**Scientist:** The target is listed as angiotensin-converting enzyme 2, from Musa.

Target sequence: MGESSSSASYIRTVQHLIEQCLLFRMSKEECMEALAKHADIKSVITSTVWKELEKENGEFFQAYMKEQEEKAMEVEAAQRMQKILTELASKDYDKEE

Starting minibinder: MKELKKLANEILDILEDLYSLEEGKEEIEELIEEIEEVIENIDDEDEQSIIESLIEIVEKVLSVIKEMRENRFSSATKAFKRFFSNRKFQ

Structure prediction before any mutation:
């Protein structure tokens, strides 16, 4: 009985901290790590509250997760292209051995 | 020349991954056509011409990626503001 009131307050605090992580465009995994390191919140609790937020805010989290996935794909693509550009640039000057 | 073919095919693979995104499809599709033409003619051209063509395509791809990131960031910021403006804070 008393634990349910204290637990509800704790969960709202975790939710608020997650919302702060969203302001910084942090991934779910980054959020879990940050809250564990800086707020001493076990990752399983953060993951659970994150999933509940997703259920209650489906449209927002769908867009957020899509942005995270697209950002990751774009970053990887840019890194792969930059590596190729570097290789091509070296060949432009050292070709025909 | 085997290395240039490998790089050209890698560029195509990356472009096909980018094509799965909803934004930039026309620009990505045009670049796919450009790299496919280079691959098709790769044995008929000298290596220097191929290198220059690939560099040009890569630079175009990097420019498109930068634009995609800028557009997506702006859109996500808008949705983010809507999310927080519609909620009560405790």
């Amino acid at each position: 009985m008393g634990e349910s009131s204290s637990s509800a307050s704790y969960i709202r605090t975790v939710q608020h901290l997650i919302e702060q992580c969203l302001l910084f465009r942090m991934s779910k995994e980054e959020c879990m790590e940050a809250l564990a390191k800086h707020a001493d919140i076990k990752s399983v609790i953060t993951s659970t509250v994150w999933k509940e937020l997703e259920k209650e805010n489906g449209e927002f989290f769908q867009a957020y997760m899509k942005e995270q996935e697209e950002k990751a794909m774009e970053v990887e693509a840019a890194q792969r292209m930059q590596k190729i550009l570097t290789e091509l640039a070296s060949k432009d000057y050292d070709k025909e051995e | 020349m085997k290395e240039l073919k490998k790089l050209a095919n890698e560029i195509l693979d990356i472009l096909e991954d980018l094509y799965s995104l909803e934004e930039g499809k026309e620009e990505i599709e045009e670049l796919i056509e450009e790299i496919e033409e280079v691959i098709e003619n790769i044995d008929d051209e000298d290596e220097q011409s191929i290198i220059e063509s690939l560099i040009e395509i890569v630079e175009k791809v990097l420019s498109v990626i930068k634009e995609m990131r800028e557009n997506r960031f702006s859109s996500a910021t808008k949705a983010f503001k809507r999310f927080f403006s519609n909620r009560k804070f405790q």

All structures and binding outcomes here are computed predictions, and none has been measured.

The first round changes the binder's I to S at position 55 and F to A at position 83. What happens?

**Colleague:** The pair scores level with the start, which remains the working design. Serine only grazes target L85 and L88, where isoleucine rested, and alanine keeps target F60 but loses N57. Neither large side chain seems essential here.

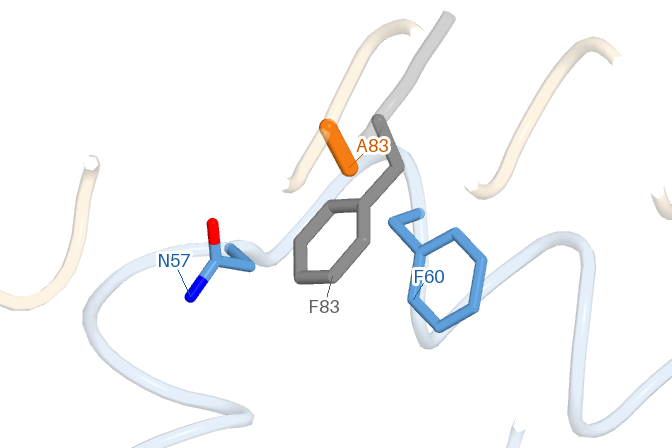
F to A at binder position 83 beside target N57 and F60, with the old side chain gray, the new one orange and target residues blue. Dashes in these pictures mark polar contacts in a single prediction; a bond that most other predictions lack is treated as absent in the text.

**Scientist:** What about L to H at position 21?

**Colleague:** Predicted binding is about the same, so leucine stays. In this binder loop, leucine touches target E70, M73 and E74. Histidine gives up M73 but hydrogen-bonds to E74, possibly an even trade.

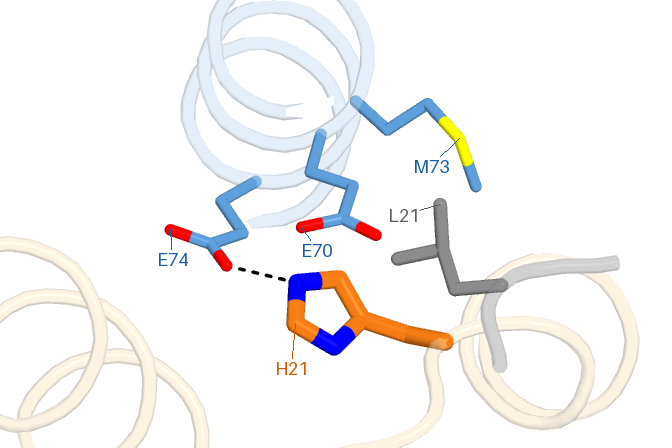
L to H at position 21, with target E70, M73 and E74.

**Scientist:** And I to R at position 11?

**Colleague:** That is predicted to impair binding severely and is dropped. Isoleucine, in the binder's first helix, lies against target M81 and I84. The arginine variant cannot be placed reliably, so its contacts are unknown, but burying a charge against those hydrophobic residues is probably costly.

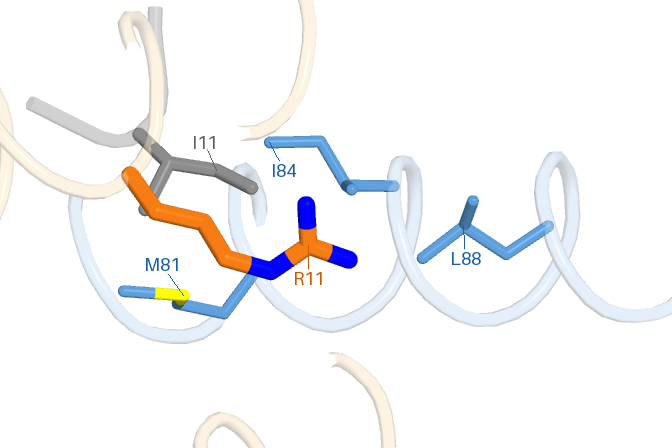
I to R at position 11, with target M81, I84 and L88.

**Scientist:** How does L to I at position 21 fare?

**Colleague:** It scores level with the working design and is not kept. Isoleucine, similar in size and greasiness, meets the same target E70, M73 and E74, while binder L18 picks up E74.

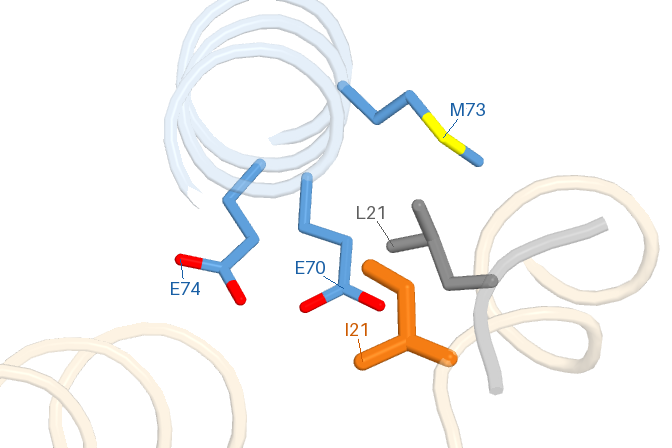
L to I at position 21, near target E70, M73 and E74.

**Scientist:** What about R to H at position 72 with F to D at position 73?

**Colleague:** Predicted binding hardly moves, and neither is adopted. Both sit in the binder's third helix. Arginine's salt bridges to target E70 and E74 give way to a simple histidine contact with E70, and aspartate loses phenylalanine's faint touch on target R25. Binder M68 now meets target E74, which may compensate.

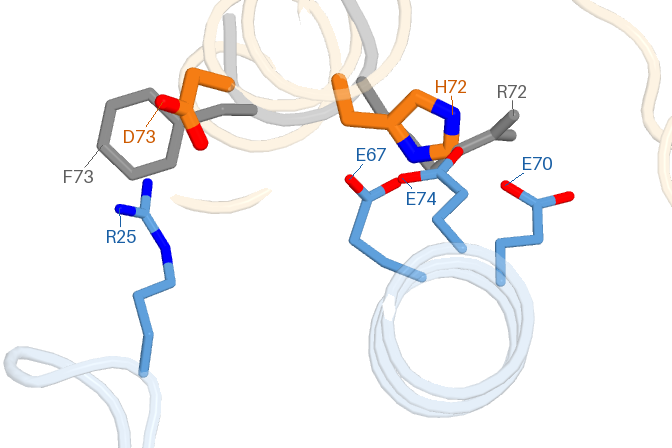
R to H at position 72 and F to D at position 73, with target R25, E67, E70 and E74.

**Scientist:** And F to A at position 83 alone?

**Colleague:** It scores about even, so phenylalanine stays. Alanine again holds target F60 and releases N57. Elsewhere, binder F84 loses target L23 while binder F73 and A76 settle against target R25, so gains may offset losses.

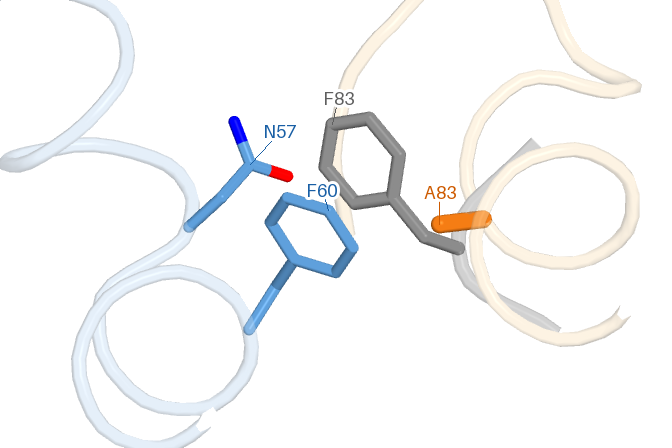
F to A at position 83, with target N57 and F60.

**Scientist:** What does V to I at position 58 do?

**Colleague:** It leaves predicted binding much as it was and is set aside. Valine, in the third helix, already contacts target M81 and L85. The larger isoleucine also reaches I84, with no evident benefit.

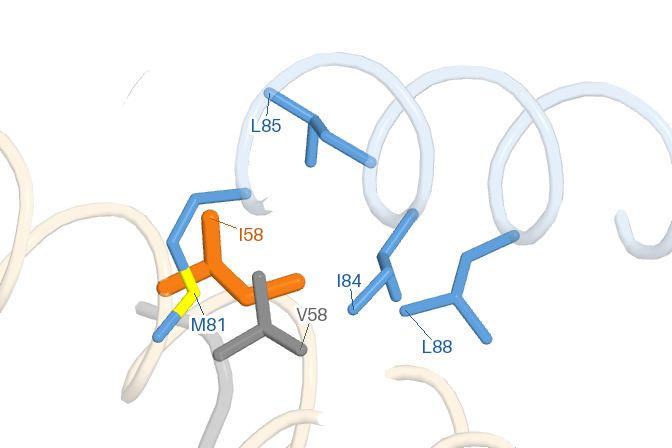
V to I at position 58, with target M81, I84, L85 and L88.

**Scientist:** And L to F at position 62?

**Colleague:** The two score alike, and leucine remains. One helical turn further along, either side chain covers target A78 and M81. The ring also reaches polar Q82, which may offer it little.

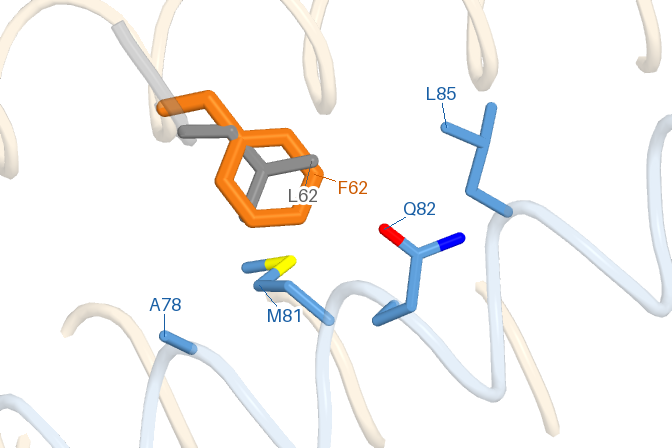
L to F at position 62, with target A78, M81, Q82 and L85.

**Scientist:** The next round pairs A to M at position 76 with F to L at position 80. How does it fare?

**Colleague:** The pair is predicted to improve binding and joins the working design. In the third helix, alanine touched only target E67, whereas methionine also reaches R25 and Y64. Leucine keeps phenylalanine's contacts with target L22 and F60 but loses L23. Binder F73 also gains a backbone hydrogen bond to target R25. Methionine plausibly fills space that alanine left empty, but the substitutions come together, so neither can take the credit.

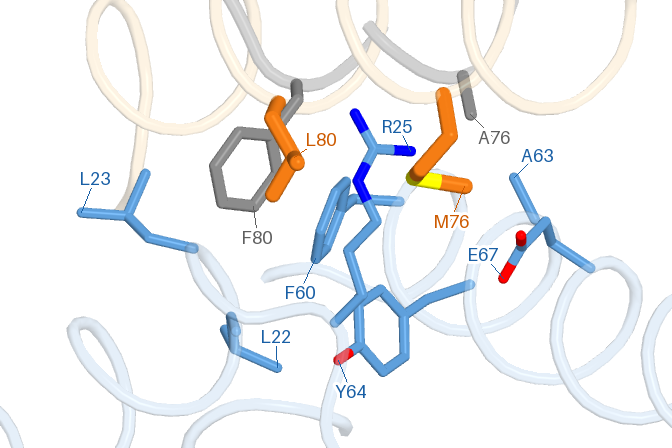
A to M at position 76 and F to L at position 80, with target L22, L23, R25, F60, Y64 and E67.

**Scientist:** What about R to Y at position 72?

**Colleague:** It scores below the working design, so arginine stays. Tyrosine lies against target E67, E70 and E74 and hydrogen-bonds to E70, but arginine's salt bridges to E70 and E74 are gone. A bulky neutral ring may suit this acidic patch poorly. Charge alone may not explain it, since histidine was tolerated in the earlier pair.

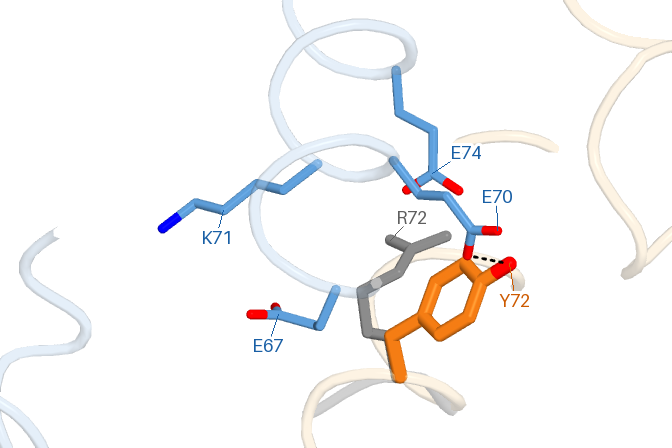
R to Y at position 72, with target E67, E70, K71 and E74.

**Scientist:** And L to I at position 54 with L to A at position 62?

**Colleague:** Predicted binding holds steady, and neither is carried forward. In the third helix, isoleucine only brushes target L88, which leucine sat against, and alanine loses target M81. Binder Q48 also loses its hydrogen bond to target D92, while binder R72 gains a salt bridge to target E67. The contacts don't clearly explain why the losses cost so little.

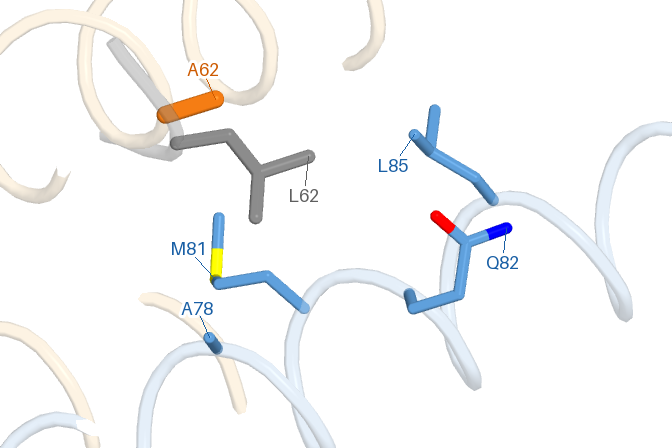
L to A at position 62, with target A78, M81, Q82 and L85.

**Scientist:** How about N to D at position 9?

**Colleague:** It scores about the same and is not kept. Neither residue at this first-helix position holds a steady contact with the target. Neighbouring binder E10 gains a salt bridge to target R80, to no apparent advantage.

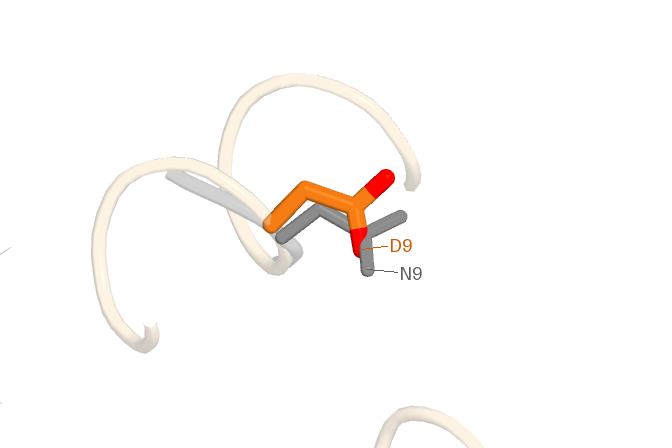
N to D at position 9, with no target residue near enough to draw.

**Scientist:** And R to S at position 69?

**Colleague:** This scores above the working design and is carried forward. Arginine, in the third helix, made a backbone hydrogen bond to target E74, which serine scarcely reaches. Nearby, binder R72 trades its salt bridge with target E70 for one with E67 and settles against K71 and E74. Removing a large, positive neighbour may let R72 sit better, though some of those contacts also appeared in an earlier round without a gain.

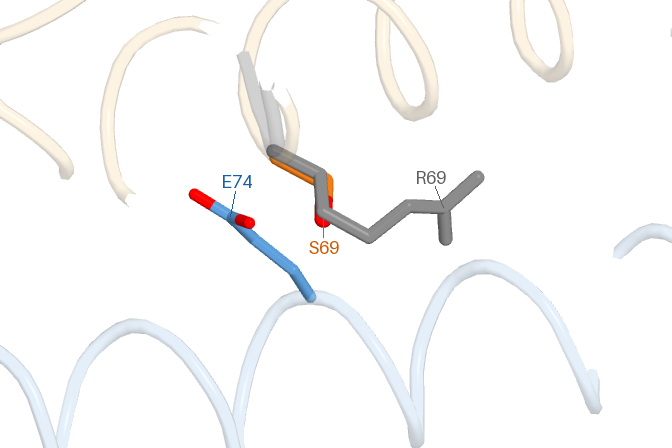
R to S at position 69, with target E74.

**Scientist:** What about L to M at position 4 with R to Q at position 72?

**Colleague:** Together they are predicted to impair binding, and both are dropped. Methionine, in the first helix, rests on target L88 and K91, which leucine only skimmed. Glutamine keeps only target E67 and lacks arginine's salt bridges to E67 and E74. That loss is the likelier cause, given the tyrosine result, but this round doesn't separate the substitutions.

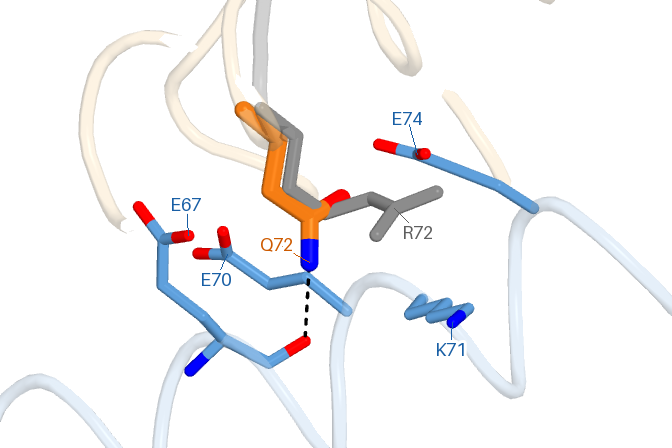
R to Q at position 72, with target E67, E70, K71 and E74.

**Scientist:** And D to E at position 17 with L to F at position 62?

**Colleague:** Predicted binding is essentially unchanged, so the working design stands. Glutamate preserves aspartate's charge and its salt bridge from the first helix to target R80. Phenylalanine again adds target Q82 to leucine's A78 and M81.

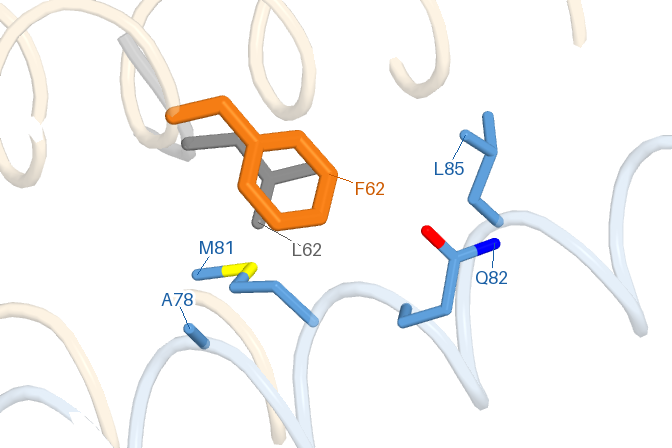
L to F at position 62, near target A78, M81, Q82 and L85.

**Scientist:** What does M to K at position 76 do?

**Colleague:** It scores far below the working design, so methionine stays. Methionine spans target R25, A63, Y64 and E67, whereas lysine retains only E67, and binder A79 loses target F60. The side chains are similar in length, so lysine's charge probably suits this partly hydrophobic site badly, especially beside the target's positive R25.

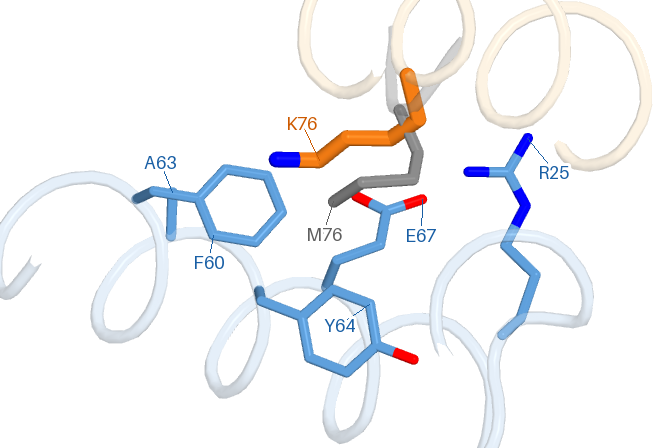
M to K at position 76, with target R25, F60, A63, Y64 and E67.

**Scientist:** Which design comes out best overall?

**Colleague:** The one carrying R to S at position 69, A to M at position 76 and F to L at position 80. It scores far above the start, and its interface is predicted with confidence.

Final sequence: MKELKKLANEILDILEDLYSLEEGKEEIEELIEEIEEVIENIDDEDEQSIIESLIEIVEKVLSVIKEMSENRFSSMTKALKRFFSNRKFQ

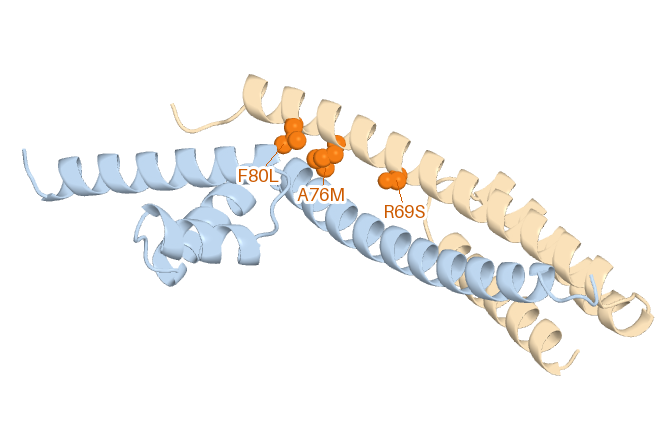
The whole final complex, with the target pale blue, the binder pale orange and side chains that differ from the start as orange spheres.

**Scientist:** So what does this target want from a binder?

**Colleague:** The predictions favor hydrophobic cover along target A77, M81, I84, L85 and L88, supplied by binder residues including L7, I11, I14 and V58. They also favor a long, uncharged methionine at position 76, against target R25, Y64 and E67, with binder L80 next to target L22 and F60. Facing the target's acidic E67, E70 and E74, they favor arginine at position 72, with a small serine at 69. Either acidic side chain at position 17 can pair with target R80.

They argue most strongly against positive charge at binder positions 11 and 76. Tyrosine at 72 is also disfavored, and probably glutamine, while extra bulk at 58 or 62 brings no predicted gain.